# Nanobody binding to a Hyphomicrobiales DUF2093 protein

An arginine in a surface loop, with acidic residues on one side and two aromatic residues on the other, marks this site on the DUF2093 domain-containing protein from Hyphomicrobiales. The binder is a nanobody (VHH). All structures and binding effects described here are computed, and none has been measured.

Target sequence: MMNRFEGSSSREAKIRYLDGDFQVVLAGSHVICAVTGKPVPVDELRYWSVARQEAYVDAAASLEADRRAGVLPGQQP

Starting nanobody: EVQLVESGGGVVQPGGSLRLSCAASGFTIRYSVGYWYRQAAGIERELIARISRYGSTKYVDSVKGRFTISRDNSENTMYLQMNSLRAEDTGLYYCAKQRIRPNGSPYLIWGQGTLVTVSS

This is the structural model for those sequences.
Amino acid sequence: MMNRFEGSSSREAKIRYLDGDFQVVLAGSHVICAVTGKPVPVDELRYWSVARQEAYVDAAASLEADRRAGVLPGQQP
Amino acid sequence: EVQLVESGGGVVQPGGSLRLSCAASGFTIRYSVGYWYRQAAGIERELIARISRYGSTKYVDSVKGRFTISRDNSENTMYLQMNSLRAEDTGLYYCAKQRIRPNGSPYLIWGQGTLVTVSS
């Protein structure tokens, strides 16, 4: 029987981020926001970068990651 | 390419049952947010069931207790089991899958629909 602990584990998930979607490689309850260090529940995950393979807790963290990487519209490389 | 293909629609008498299938390709149904919608003639498309990434489900009141959304990860397919069908359940049934824009906003991709007719 598929155990009911999938997704409720306290372990960090391993996720491959894709355009518009993601693939759970190793089951877990959360990922870690690359900007803030805060946990992001997989069921609430909405912000990520395909290029950087990173997840973010919210829009602000996602924007900050883009700013740090120099990829915002109007930024000079 | 991401695609959804519905099947299992047909003609059924009131009180009958049908199981609709939504075969997914180009993505893994496991951990995907999925939906069933329906559209009766002259009415806007109506959400009827949702399944979350970890499998929790939500239904509109008109189908609660009669319809069940589920998925089979090994067949990469989402289902809608419809029991105790009524004439008002007649319509075109669509499955949908959530995708997420870079700004974090969700949007849906749709199948082509499968027709369910409940008539005596």

Numbering runs sequentially along each chain and follows no antibody scheme. Residues belong to the binder unless marked as the target's. Each design is made from the best one so far, called the working design, and compared with it.

## CDR2 and the flanks of the interface

Design 1 is G34M+Y54S+Q98E. In CDR2, Y54 lies against target G7 and V42 and hydrogen-bonds to the backbone of target G28, while G34 in CDR1 and Q98 in CDR3 make no lasting contact. The mutations leave the binder's predicted hold on the target much tighter, and this becomes the working design.

S54 hydrogen-bonds to target D43 through both backbone and side chain, and M34 and E98 have no steady partner in this model. A small hydroxyl group may suit the acidic loop better than a bulky ring, but the gain cannot be assigned to one mutation.

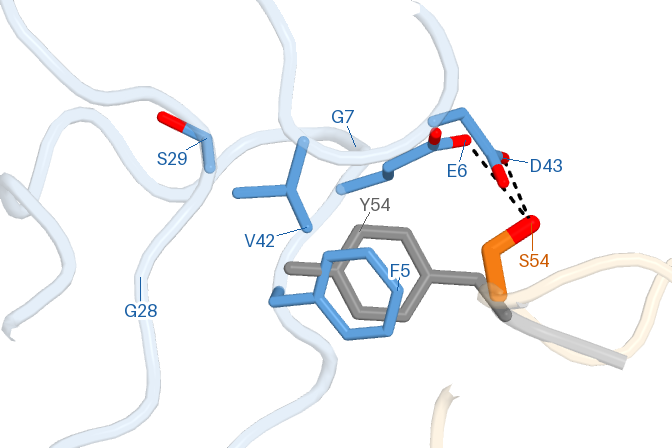
Y54S, with the old side chain in gray, the new one in orange, and target residues including G7, G28, V42 and D43 in blue. In every panel, a dashed line is a polar contact in that particular model; the description keeps to bonds found in a majority of the models.

Design 2 is F27W+R101K+G104R. F27 in CDR1 grazes target D21. In CDR3, R101 grazes target R46, and the G104 backbone hydrogen-bonds to that same arginine. Carrying these mutations, the modelled complex appears far less stable than the working design. No reliable binding pose emerges. A new positive charge beside target R46 is one plausible cause.

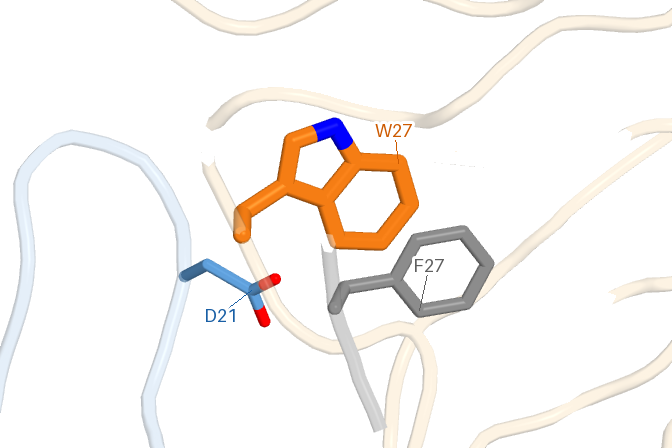
F27W beside target D21.

## CDR3 around target G20 and W48

Design 3 is I100L+P106K. I100 makes a backbone-to-backbone hydrogen bond with target G20 and rests on target R46 and W48, while P106 only brushes target R46. With this pair, the binder is predicted to bind more tightly, and both mutations are carried forward.

L100 keeps the isoleucine's contacts, and K106 has no steady partner. Elsewhere, R30 gains a salt bridge to target D43 and Y31 settles against target F22 and V42, while S54 and the R53 backbone lose their hydrogen bonds to target D43. Leucine branches farther from the backbone than isoleucine, which may let the binder seat differently, although P106K could also contribute.

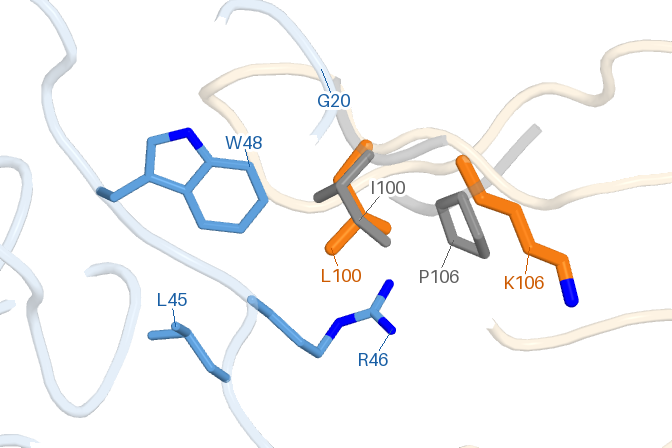
I100L+P106K with target G20, L45, R46 and W48.

Design 4 is R99L+L100Q. R99 lies against target G20, and L100 bonds to that glycine's backbone while touching target R46 and W48. The model reports severely impaired binding and cannot place the binder with confidence. Polar glutamine may be a poor substitute for leucine against a tryptophan ring, but its effect is not separated from that of R99L.

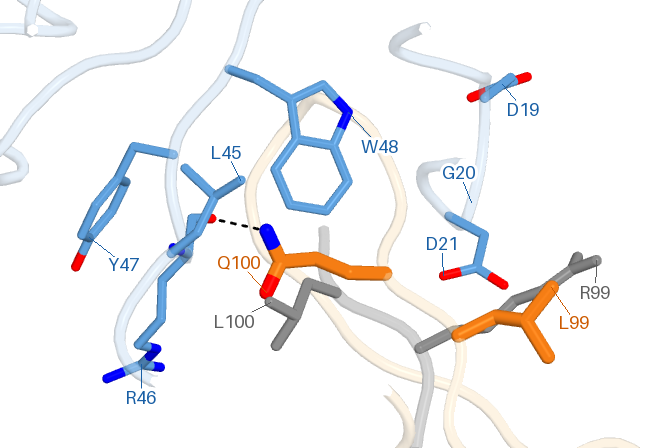
R99L+L100Q with target residues including G20, R46 and W48.

## The acidic loop and the neighboring G20 turn

Design 5 is R53W+R99S. R53 in CDR2 lies against target F22 and D43 and hydrogen-bonds to the backbone of target V42 and L45, while R99 touches target G20. The pair leaves the predicted grip far looser, with no dependable pose. Tryptophan cannot reproduce arginine's fan of hydrogen-bond donors, which may account for part of the loss.

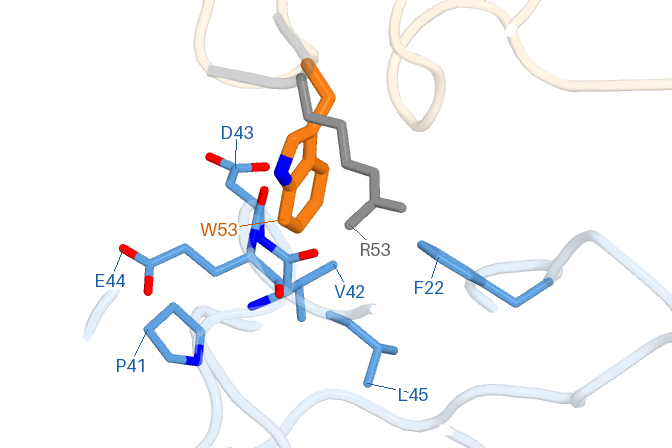
R53W laid onto the earlier design's pose, near target F22, V42, D43 and L45.

Design 6 is S54R, at a serine that now rests against target D43. Carrying it, the complex is predicted to be less stable than the working design. R54 still touches target D43 and adds a salt bridge to target E44, so the contacts do not explain the decline. An exposed salt bridge may not repay the cost of ordering a long side chain and stripping water from it.

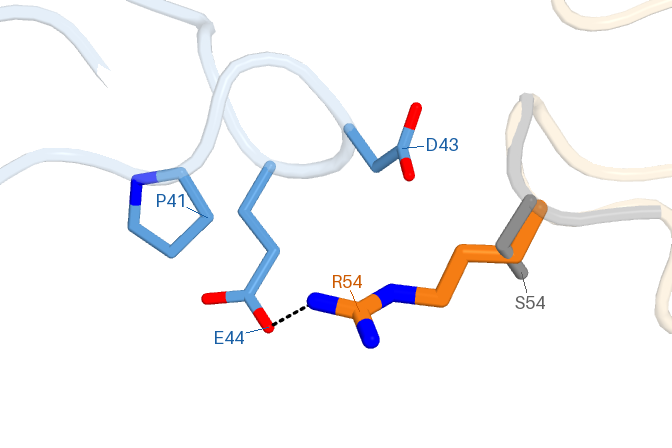
S54R with target P41, D43 and E44.

Design 7 is R53G+R99K, changing the arginine bonded to the backbone of target V42 and L45 and the one beside target G20. With these mutations, the binder is expected to bind far less tightly, and its position on the target is uncertain. Glycine removes the whole side chain at 53, a likely cost, though lysine at 99 may matter despite keeping the charge.

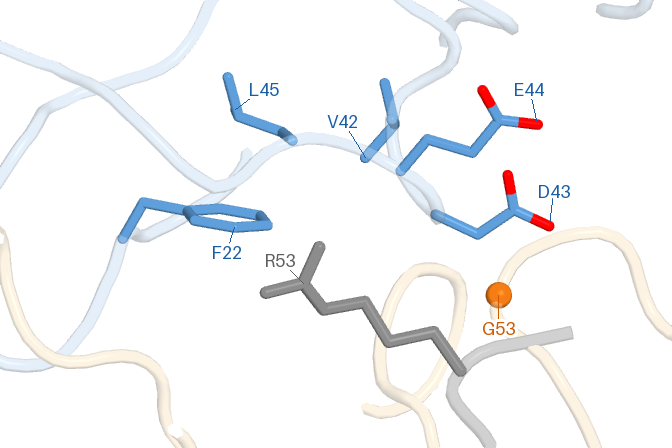
R53G with target F22 and V42 through L45.

Design 8 is R99T alone, again at the contact with target G20. The computed result is strongly impaired binding. T99 still touches that glycine, but neighboring E98 loses the salt bridge it makes to target R46 in the working design. Threonine branches close to the backbone and may shift CDR3 enough to separate the charged pair.

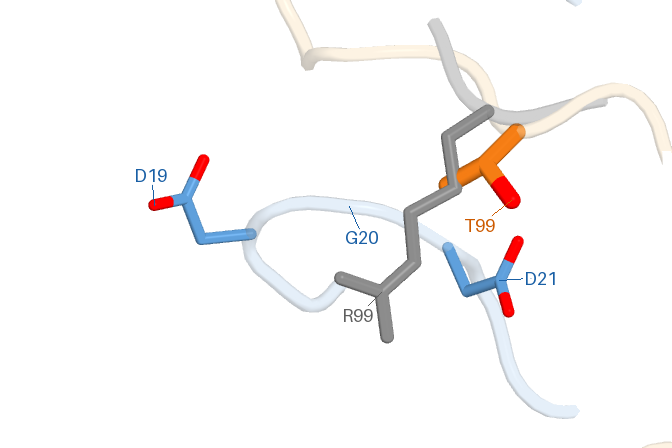
R99T with target D19, G20 and D21.

## Contacts across the three CDRs

Design 9 is T28D+K58R+L100I. T28 in CDR1 and K58 in CDR2 have no steady contact, while L100 meets target G20, R46 and W48. The mutations leave the modelled hold much looser.

D28 and R58 find no partner, and I100 keeps the local contacts. However, R30 loses its salt bridge to target D43, Y31 leaves target F22 and V42, and the hydrogen bonds from R53 and S54 to target D43 return. This reverses the rearrangement of design 3 with K106 still present. It suggests that position 100 influences how CDR1 sits, although the other two mutations may share in the loss.

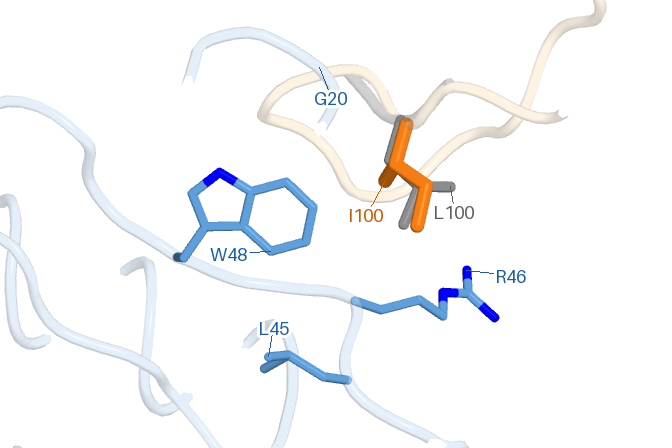
L100I with target G20, L45, R46 and W48.

Design 10 is Y31E+S54N+G104A. Y31 covers target F22, V24 and V42, S54 touches target D43, and the G104 backbone bonds to target R46. Carrying all three, the predicted complex appears far less stable and has no well-defined pose. A carboxylate on a hydrophobic patch is a likely penalty, but none of these substitutions is tested alone.

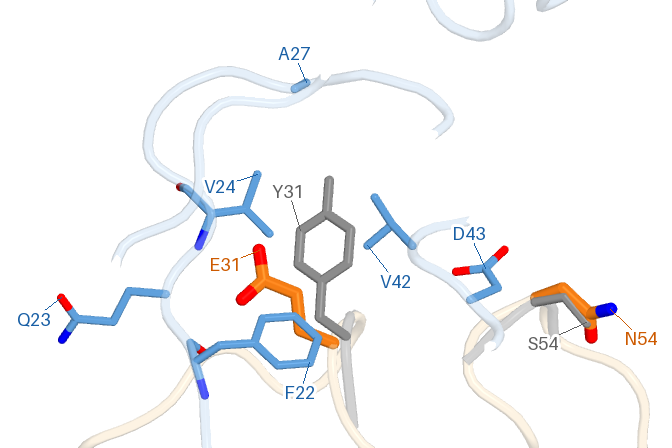
Y31E+S54N laid onto the earlier design's pose, near target F22, V24, V42 and D43.

Design 11 is E98Q+R99E+N103V, all in CDR3. E98 pairs with target R46, R99 touches target G20, and N103 skims target Y47. With this set, the binder is predicted to bind much less tightly, and no trustworthy pose results. Charge offers a possible explanation: Q98 cannot form a salt bridge, and E99 would bring an acid close to target D19 and D21.

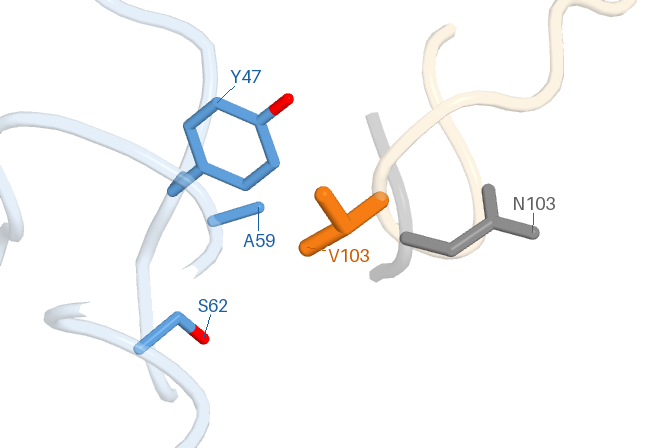
N103V laid onto the earlier design's pose, with target Y47, A59 and S62.

Design 12 is R53E alone, at the residue that contacts target F22 and D43 and the backbone of target V42 and L45. The model gives greatly impaired binding, without a settled pose. Glutamate cannot donate hydrogen bonds to backbone carbonyls and would probably be repelled by target D43 and E44. Together with the tryptophan and glycine variants, this points to a need for arginine's reach, donors and charge.

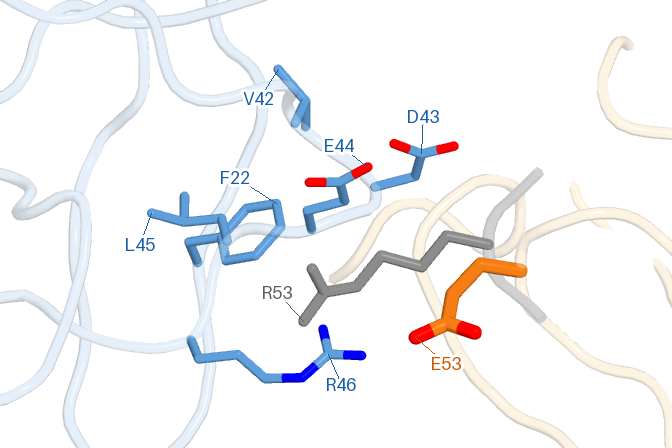
R53E with target F22 and V42 through R46.

Design 13 is R30N, at the CDR1 arginine that forms a salt bridge with target D43. It leaves the computed hold far looser. N30 makes no steady contact, and Y31 comes away from target F22 and V42. S54 exchanges its packing against target D43 for hydrogen bonds, and R99 gains one to the backbone of target D19. These apparently do not compensate, suggesting that the salt bridge also helps hold Y31 on its hydrophobic patch.

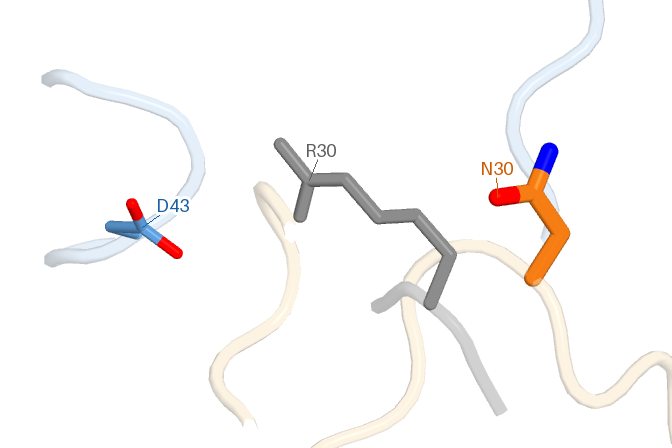
R30N beside target D43.

## CDR3 along target D19 to D21, R46 and Y47

Design 14 is G104I, at the glycine whose backbone bonds to target R46. Carrying it, the modelled complex appears much less stable, and the binder has no convincing placement. Glycine fits tight spaces and allows backbone angles that other residues resist. Either property could matter here, consistent with the earlier combinations containing arginine or alanine at 104.

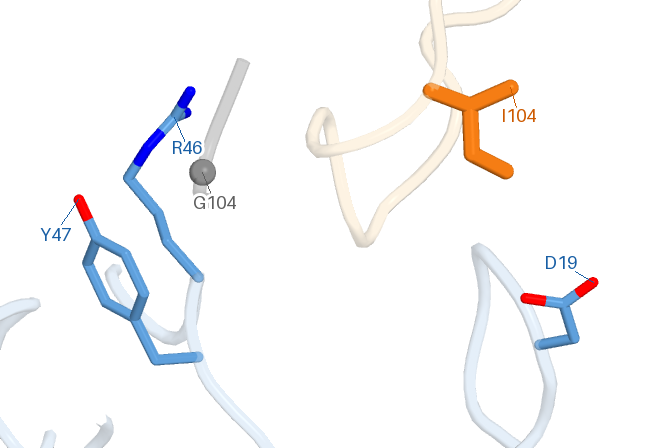
G104I laid onto the earlier design's pose, with target D19, R46 and Y47.

Design 15 is R99N, at the arginine lying against target G20. With this mutation, the binder is predicted to bind more tightly, and it becomes the working design. N99 touches the same glycine, so the contacts do not explain the gain. A compact amide may fit this turn well, but small size and polarity cannot be the whole reason, given the result for threonine.

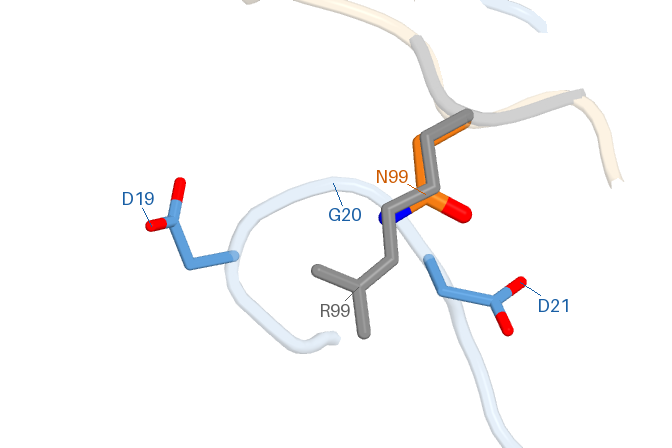
R99N with target D19, G20 and D21.

Design 16 is P102S, at a proline in glancing contact with target Y47 and S62. The model reports essentially unaltered binding, and the working design keeps its proline. S102 brushes the same residues, which suggests that the proline ring contributes little at this edge of the interface.

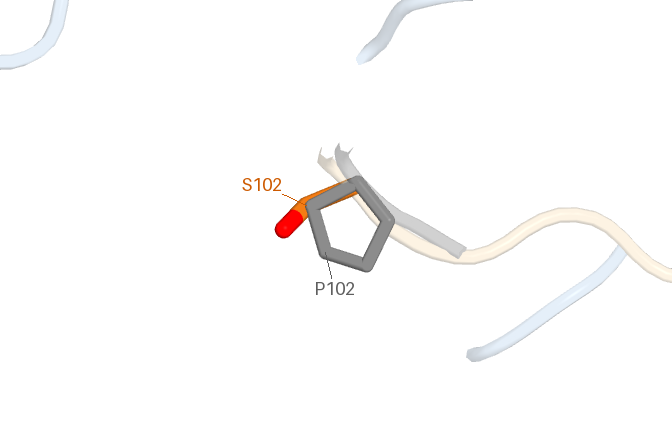
P102S, with no target residue close enough to be drawn.

Design 17 is S54H+N99L. S54 in CDR2 rests against target D43, and N99 against target G20. The pair leaves the expected hold far looser, and the pose is unresolved. Histidine may crowd the acidic loop, or leucine may suit the polar turn poorly. Leucine at 99 also appears in design 4, but never alone.

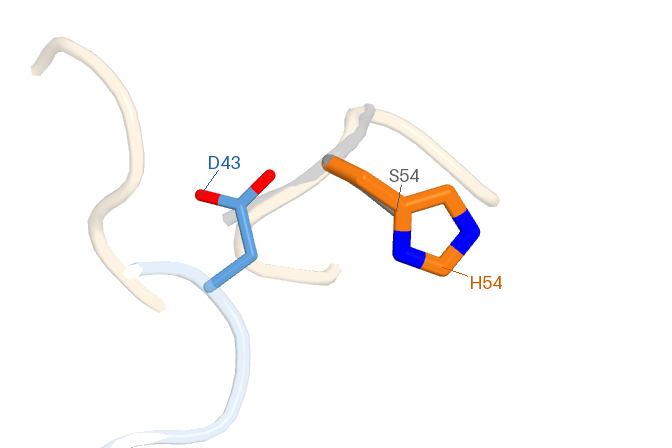
S54H laid onto the earlier design's pose, beside target D43.

Design 18 is N99R+N103D. N99 touches target G20, and N103 lightly meets target Y47. Carrying both mutations, the complex is predicted to be far less stable than the working design. R99 keeps the contact with target G20 and adds a hydrogen bond to the backbone of target D19, while D103 still skims target Y47. These contacts do not account for the loss. Undoing R99N probably explains part of it, and an extra negative charge near an acidic site may add to it.

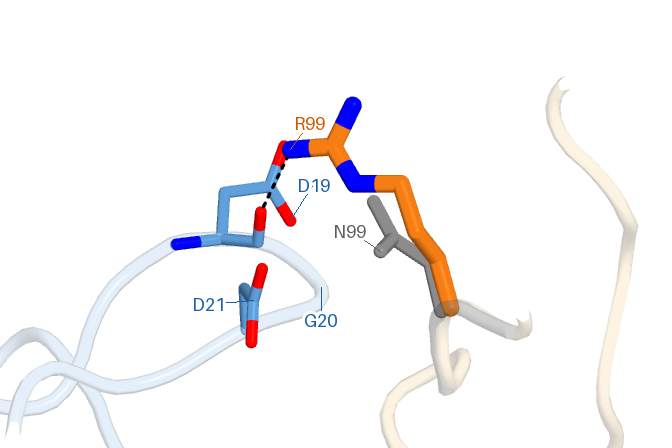
N99R with target D19, G20 and D21.

## The whole interface

Design 15 ranks best overall, with much stronger predicted binding than the starting nanobody. It carries G34M+Y54S+Q98E+R99N+I100L+P106K.

Final sequence: EVQLVESGGGVVQPGGSLRLSCAASGFTIRYSVMYWYRQAAGIERELIARISRSGSTKYVDSVKGRFTISRDNSENTMYLQMNSLRAEDTGLYYCAKENLRPNGSKYLIWGQGTLVTVSS

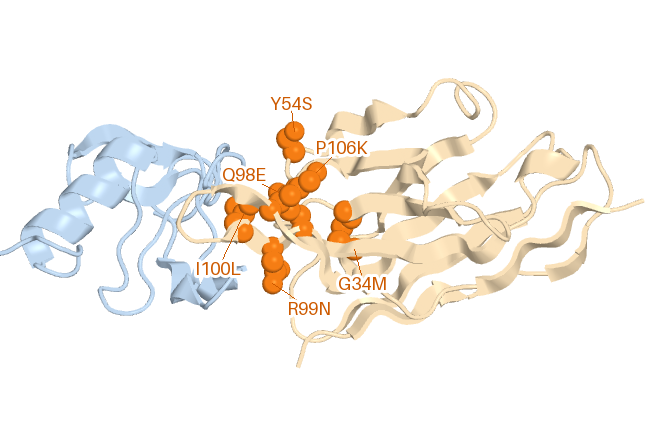
The final complex, with the target in pale blue, the binder in pale orange, and side chains that differ from the start as orange spheres.

At the target's acidic loop, the predictions favor two arginines: R53 to reach the backbone of target V42, D43 and L45, and R30 to pair with target D43. Beside them, the best design places aromatic Y31 over target F22, V24 and V42 and keeps a small serine at 54.

In CDR3, the favored arrangement pairs K97 with target D21 and E98 with target R46, although K97 is never varied. Asparagine is the preferred residue tried at 99, against target G20. Leucine at 100 supplies a backbone hydrogen bond to that glycine and a hydrophobic side chain against target R46 and W48. Glycine at 104 offers its backbone to target R46, while position 102 accepts either proline or serine.

The predictions argue against replacing R30 or R53, adding bulk at 104, or placing threonine at 99 or arginine at 54. Less directly, from combined mutations, they disfavor an acid at 31 and glutamine or isoleucine at 100. They favor keeping all three CDRs seated together over adding any single salt bridge or hydrogen bond.